Mutating a nanobody against LptC

The starting design is a nanobody (VHH) set against LptC, the periplasmic protein of the lipopolysaccharide export ABC transporter from Bacteroidota, or possibly one domain of it. Nothing here was measured: every structure and every effect on binding is a model's prediction.

Target: MKIKIILTMLSFAVLIACNTKDNRSFVPGIYINNTSGNYSIADDTLNIQASVGNRFTIERKTGFNLIRNGKKEKREHETESWNAILDEKIGVLTETKRGKSLIFYPDSNMLMIGKRVYKKLN

Starting design: EVQLVESGGGLVQPGGSLRLSCTASGMISGFLSMGWYRQAPGNQRELAATISHRGRSAYADSVKGRFTISRDKNTVYLQMNSLKPEDTAVYYCHLVKLRGPYEADGYWGQGTQVTVSS

Numbering is sequential along each chain, with no antibody scheme. CDR3 lies along the target's strands, sharing backbone hydrogen bonds with them, while the binder's Leu32 and Val96 cover target Tyr105, Met110 and Met112. CDR2 gathers around target Asp107 in a short helix. In the framework, Leu47 meets target Ile90 and Asp61 forms a salt bridge with target Lys89. Each step mutates the incumbent, the best design so far, and is compared with it. Residues are the binder's unless marked as the target's.

1. His53 in CDR2 rests against target Asp107 and Ser108. What does His53Lys do? Result: The variant is far less likely to bind, by the model, and has no reliable placement. A positive charge near an aspartate is evidently not enough; a flexible lysine may fit less well than the compact ring.

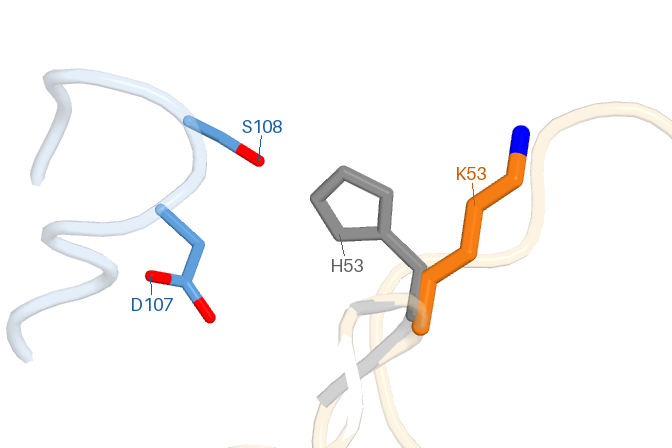
His53Lys overlaid on the earlier pose by target Asp107 and Ser108, with the old side chain gray, the new one orange and the target blue. These views use one predicted model apiece and draw its polar contacts as dashes; the discussion ignores those that don't recur across predictions.

2. Tyr102 in CDR3 touches target Asn33, Asn34 and Lys119, hydrogen-bonding to both asparagines and to the backbone of target Val117. How does Tyr102Trp fare? Result: Predicted affinity rises, and the mutation is kept. Tryptophan retains these partners, bonds to the backbone of target Asn34 and also reaches target Ile32, while Leu98 gains contact with target Met110. The larger ring probably covers the strands more fully.

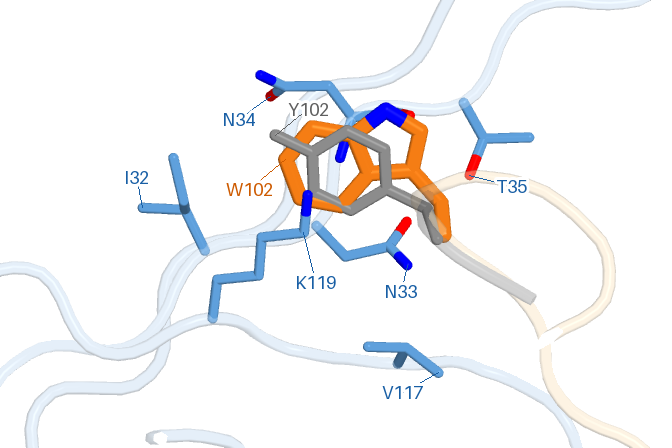
Tyr102Trp among target Ile32, Asn33, Asn34, Val117 and Lys119.

3. His53 now hydrogen-bonds to target Ser108, Arg54 leans on target Asp107, and Trp102 spans the strands. What follows from His53Ser/Arg54Asn/Trp102Leu? Result: Predicted affinity falls sharply, and the model cannot settle on a complex. All three side chains shrink, plausibly weakening two patches at once, but their shares cannot be separated.

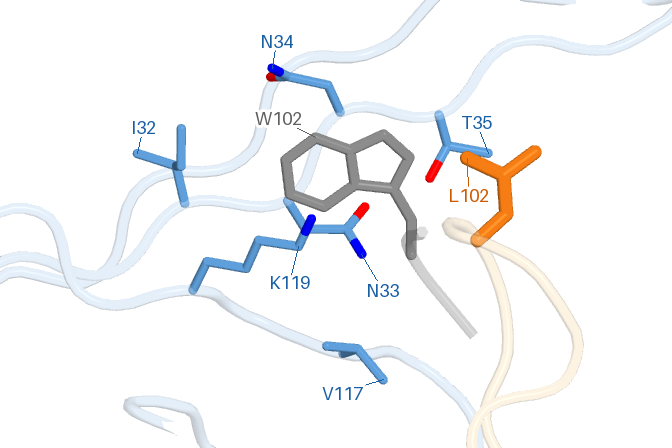
Trp102Leu overlaid on the earlier pose near target Ile32, Asn33, Asn34 and Lys119.

4. In CDR3, Leu98 contacts target Met110 and Val117, and Asp105 forms a salt bridge with target Lys115. What is the effect of Leu98Phe/Asp105Phe? Result: The pair is expected to hurt. Phe98 keeps leucine's partners, whereas Phe105 finds no lasting contact. The lost salt bridge is a likely cost, though neither mutation is tried alone.

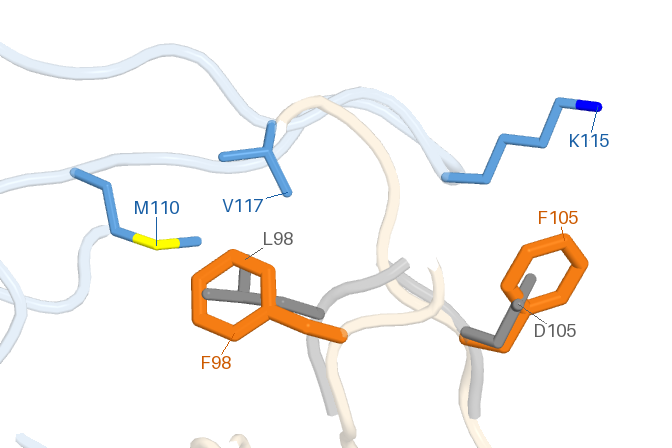
Leu98Phe/Asp105Phe by target Met110, Lys115 and Val117, with the old binder overlaid on the new pose.

5. Ala104 in CDR3 sits against target Met112 and shares a backbone hydrogen bond with target Lys115, while Leu98 covers target Met110 and Val117. What about Leu98Tyr/Ala104Pro? Result: The modelled interface deteriorates severely, leaving no trustworthy pose. Proline could disturb the backbone pairing, or tyrosine could crowd the hydrophobic patch.

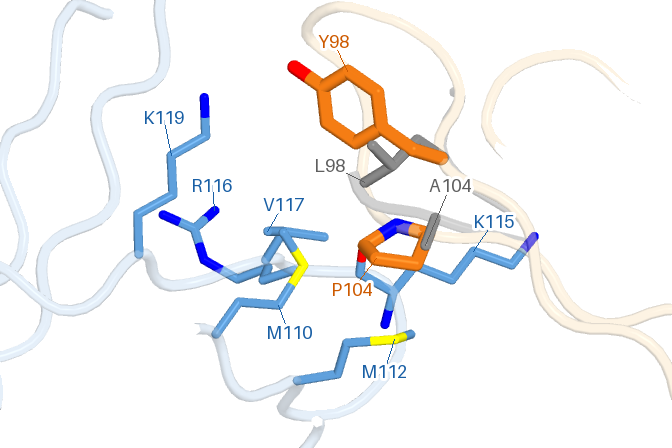
Leu98Tyr/Ala104Pro overlaid on the earlier pose near target Met110, Met112, Lys115 and Val117.

6. Ala58 in CDR2 only grazes target Lys89. What does Ala58Val bring? Result: Predicted affinity is essentially unchanged, and the incumbent stays. Valine also brushes target Ile90, but such glancing contact probably buries little surface.

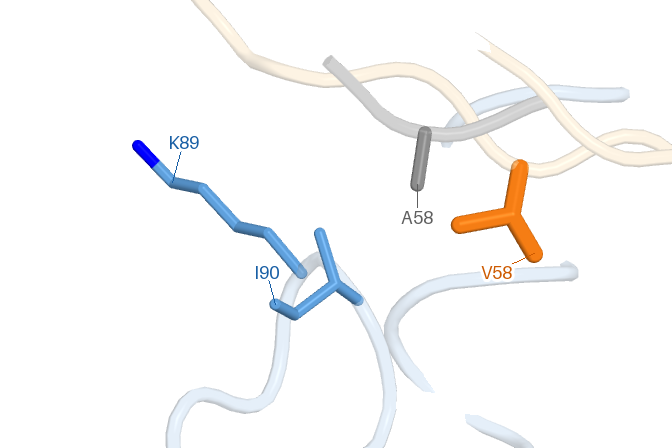
Ala58Val beside target Lys89 and Ile90.

7. Ser57 in CDR2 has no consistent contact with the target. How does Ser57Thr compare? Result: The model finds it about as likely to bind, and it is not adopted. Threonine stays clear of the target too. Arg56 trades its salt bridge with target Asp107 for a hydrogen bond to target Asn23, and Asp61 loses packing against target Lys89, with no evident net effect.

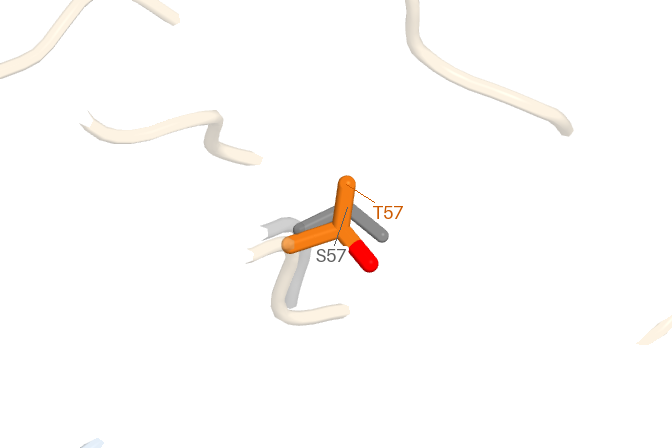
Ser57Thr, with no target residue near enough to draw.

8. Leu32 in CDR1 covers target Tyr105 and Met110, Leu98 covers target Met110 and Val117, and Asp105 pairs with target Lys115. What happens with Leu32Gly/Leu98Asn/Asp105Asn? Result: Predicted affinity decreases steeply, and no dependable complex emerges. The set removes both hydrophobic cover and a complementary charge, and either loss could matter.

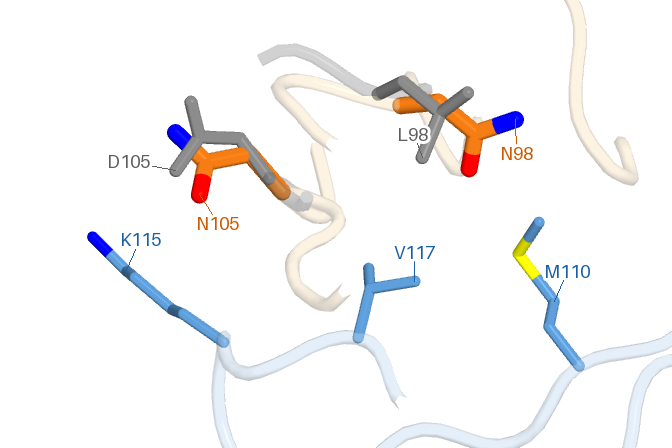
Leu98Asn and Asp105Asn overlaid on the earlier pose by target Met110, Lys115 and Val117.

9. Ala104 lies against target Met112, its backbone bonded to target Lys115. What does Ala104Leu do alone? Result: It is expected to hurt badly, and the binder's position becomes uncertain. Leucine would suit a methionine chemically, so size is the likelier problem: paired backbones may leave room for little more than a methyl group.

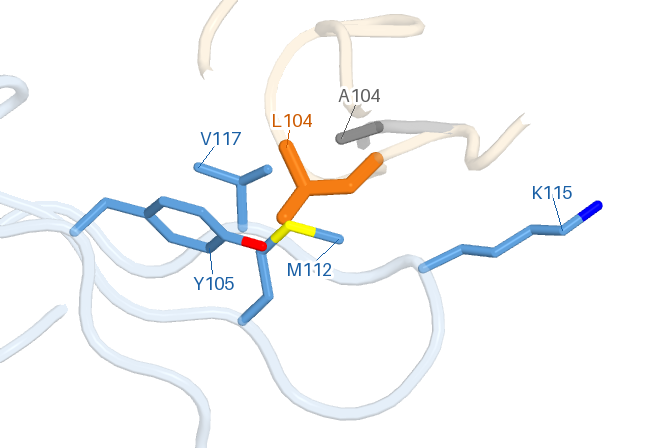
Ala104Leu overlaid on the earlier pose among target Tyr105, Met112, Lys115 and Val117.

10. Ala58 skims target Lys89, and Pro101 in CDR3 skims target Val117 and Lys119. How does Ala58Val/Pro101Glu fare? Result: The modelled interface improves, and both mutations are carried forward. Glu101 lies against target Lys119 and forms a salt bridge with it, while Val58 remains marginal. Since Ala58Val alone was neutral in step 6, the glutamate probably supplies the gain.

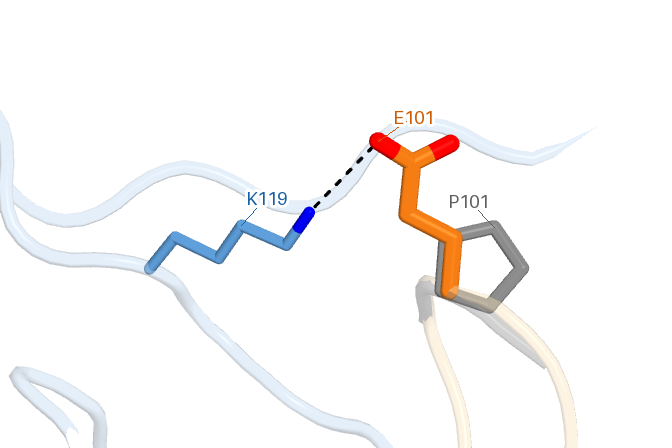
Pro101Glu beside target Lys119.

11. Leu32 rests on target Tyr105 and Met110, and Arg56 in CDR2 on target Asp107. What comes of Leu32Ile/Arg56Leu? Result: By the model, the variant is much less likely to bind, with no clear docking position. Leucine cannot offer arginine's polar bonds near the aspartate, and isoleucine branches closer to the backbone; this step cannot apportion the loss.

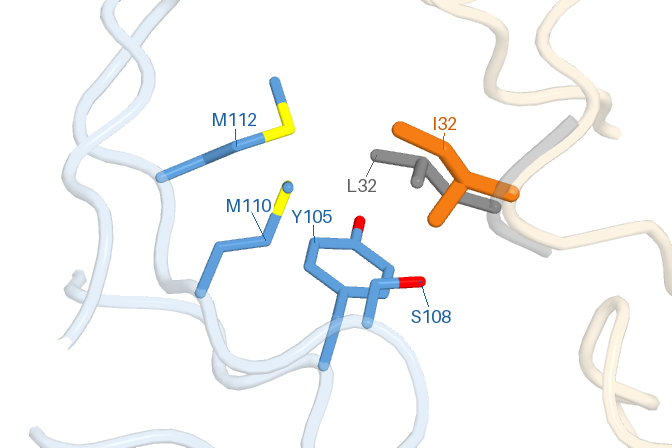
Leu32Ile overlaid on the earlier pose near target Tyr105, Ser108, Met110 and Met112.

12. Phe31 in CDR1 makes no regular contact, Ser52 in CDR2 hydrogen-bonds to target Asp107, and Arg99 in CDR3 sits near the like charge of target Lys115. What does Phe31Ile/Ser52Gly/Arg99Thr do? Result: Predicted affinity increases, and all three join the incumbent. The backbones of His53, Arg54 and Gly55 now hydrogen-bond to target Asp107, although His53 gives up its packing there and its contacts with target Ser108. Ile31 and Gly52 touch the target only lightly, and Thr99 makes no steady contact. Glycine may let the loop close around the aspartate, and threonine removes a repulsion, but no single mutation can be credited.

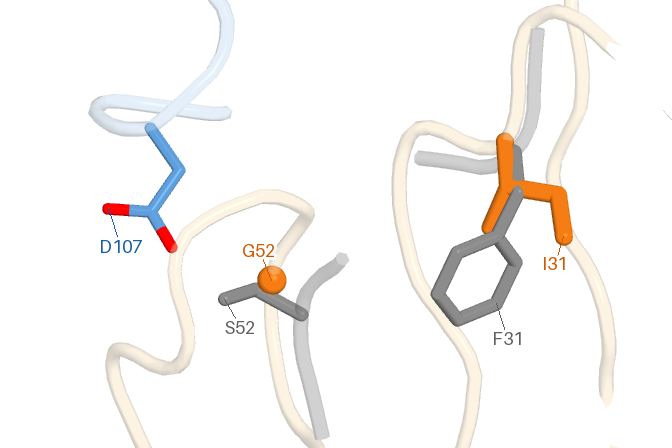
Ser52Gly and Phe31Ile, with target Asp107.

13. Leu32 contacts target Tyr105 and Met110, Arg54 bonds to target Asp107 through its backbone, and Val58 brushes target Lys89 and Ile90. How does Leu32Ile/Arg54Lys/Val58Ile compare? Result: Predicted affinity holds level, so the incumbent stands. The new residues at 32 and 54 keep the old contacts and Ile58 stays peripheral, though Leu98 loses touch with target Met110 and Val117. Isoleucine's acceptance at 32 points toward Arg56Leu as the trouble in step 11, although the background has since changed.

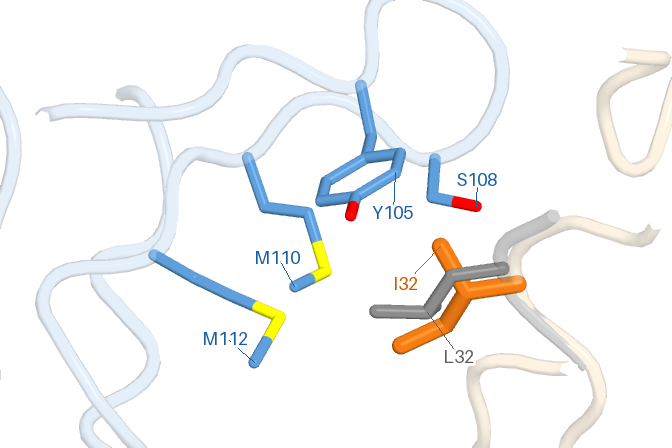
Leu32Ile near target Tyr105, Ser108, Met110 and Met112.

14. Ser33 in CDR1 lies against target Tyr105. What is the effect of Ser33Pro? Result: The modelled interface deteriorates markedly. Proline still meets the tyrosine, but Leu32 no longer does, and Leu98 comes away from target Met110 and Val117. The rigid ring may distort the backbone that positions the neighbouring hydrophobic residues.

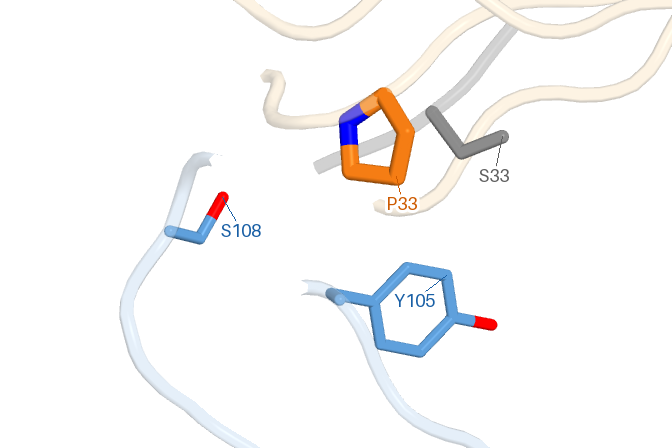
Ser33Pro beside target Tyr105 and Ser108.

15. Ser33 touches target Tyr105, while Arg56 now lies along target Pro106 and hydrogen-bonds to target Lys21, Asn23 and Asp107. What about Ser33Tyr/Arg56Val? Result: Predicted affinity falls a long way, and the model offers no convincing arrangement. Valine cannot reproduce arginine's reach or side-chain hydrogen bonds, and tyrosine may be too bulky at 33. Either could be responsible.

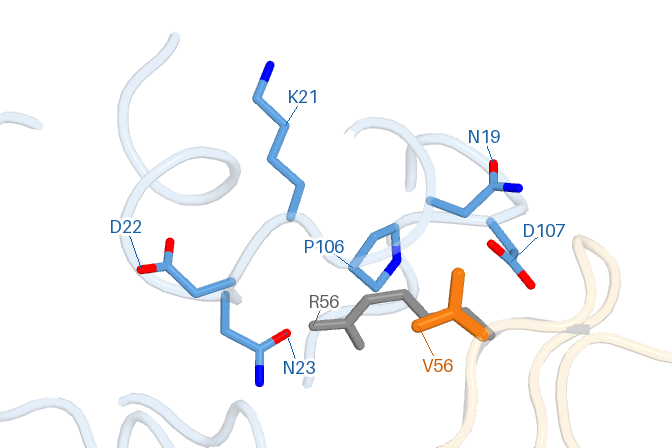
Arg56Val overlaid on the earlier pose near target Lys21, Asn23, Pro106 and Asp107.

16. Leu32 covers target Tyr105 and Met110, the Gly55 backbone bonds to target Asp107, and Ala104 meets target Met112 and Lys115. What follows from Leu32Val/Gly55Arg/Ala104Gln? Result: The combination is expected to hurt greatly, and its pose is unresolved. Crowding at 104 would agree with step 9, but a shorter side chain at 32 or a less flexible CDR2 turn could also contribute.

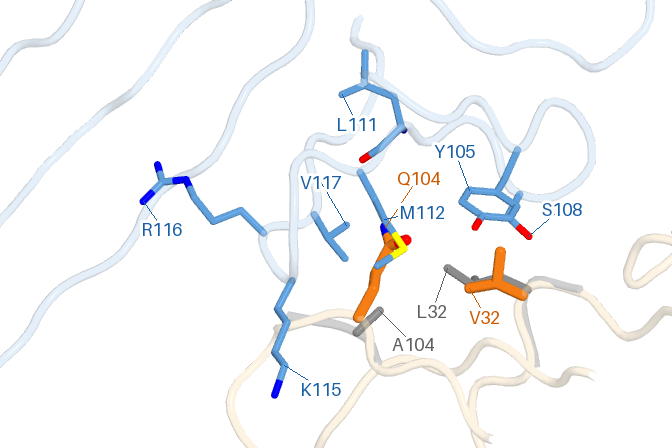
Ala104Gln and Leu32Val overlaid on the earlier pose near target Tyr105, Met112 and Lys115.

17. Glu103 in CDR3 has only faint contact with target Lys115 and Val117. What does Glu103Arg do? Result: Predicted affinity hardly moves, and glutamate stays. Arginine grazes the same residues. Indifference to a charge reversal suggests a side chain that points mostly into solvent.

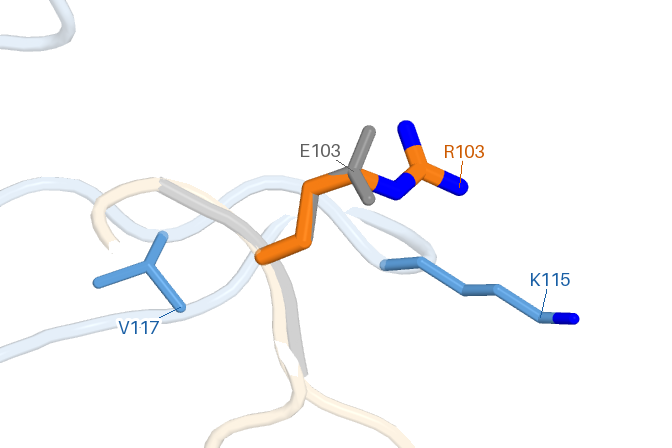
Glu103Arg near target Lys115 and Val117.

18. With Glu103 still just skirting target Lys115 and Val117, how does Glu103Tyr fare? Result: The modelled interface is about as good as before, and the mutation is not kept. Tyrosine settles against target Thr35 and Arg116, and Trp102 also reaches target Thr35. These added contacts do not explain the flat outcome.

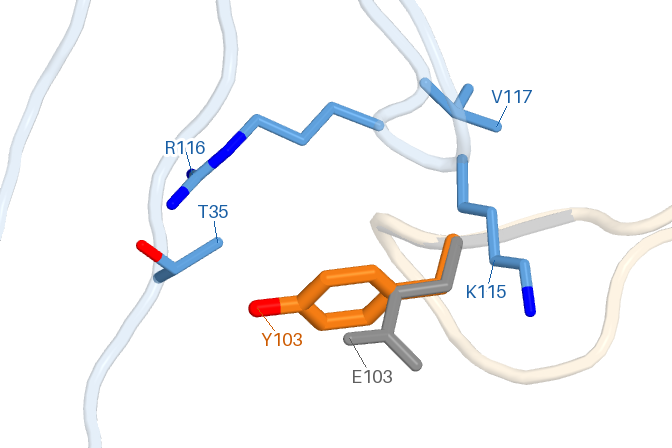
Glu103Tyr among target Thr35, Lys115, Arg116 and Val117.

19. Glu101 forms a salt bridge with target Lys119, and Ala104 fits against target Met112 and Lys115. What happens with Glu101Asp/Ala104Asn? Result: Predicted affinity decreases heavily. The binder adopts a different pose, with Asp101 paired to target Lys100 and Asn104 hydrogen-bonded to target Thr35 and Ser40. These bonds probably reflect displacement from the original site, where asparagine may be too large or aspartate too short.

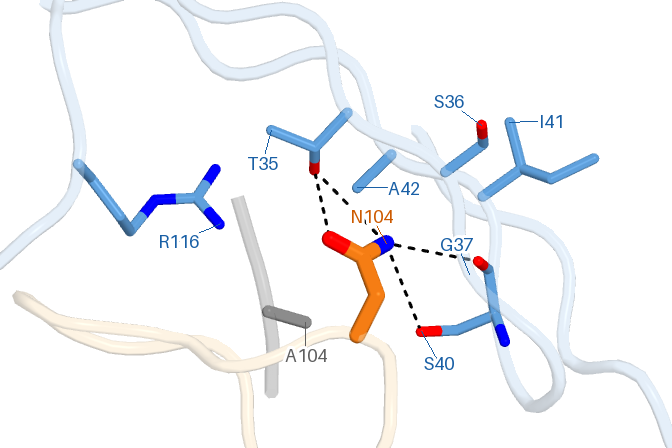
Ala104Asn near target Thr35, Ser36, Gly37 and Ser40, with the old binder overlaid on the new pose.

The best design overall is the incumbent from step 12, carrying Phe31Ile/Ser52Gly/Ala58Val/Arg99Thr/Pro101Glu/Tyr102Trp. The model is confident of its interface and finds it far more likely to bind than the start.

Final design: EVQLVESGGGLVQPGGSLRLSCTASGMISGILSMGWYRQAPGNQRELAATIGHRGRSVYADSVKGRFTISRDKNTVYLQMNSLKPEDTAVYYCHLVKLTGEWEADGYWGQGTQVTVSS

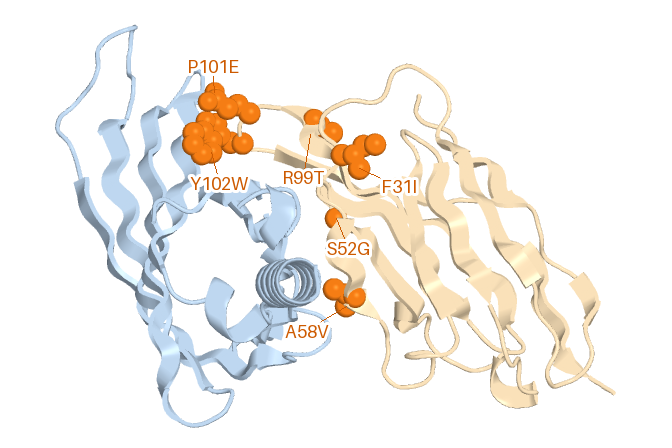
The whole final complex, with the target pale blue, the binder pale orange and side chains that differ from the start as orange spheres.

Along the target's strands, the predictions favor a CDR3 that pairs backbone to backbone, with tryptophan at 102 reaching target Ile32 and a small alanine at 104 against target Met112. They favor acidic partners for the target's lysines: Glu101 for target Lys119 and, less directly tested, Asp105 for target Lys115. The patch of target Tyr105, Met110, Met112 and Val117 suits aliphatic cover from Leu32, Val96 and Leu98, with Ser33 alongside.

At target Asp107, the favored design offers backbone hydrogen bonds from positions 53 to 56, with glycine at 52, histidine at 53 and Arg56 extending to target Lys21 and Asn23. Framework Leu47 and Asp61 meet target Ile90 and Lys89, but were never varied. Positions 57, 58 and 103 accept the changes tried without predicted gain. The predictions argue against anything larger than alanine at 104, proline at 33 and lysine at 53, and, on evidence from combined mutations only, against aliphatic replacements for Arg56 or removing the charge at 105.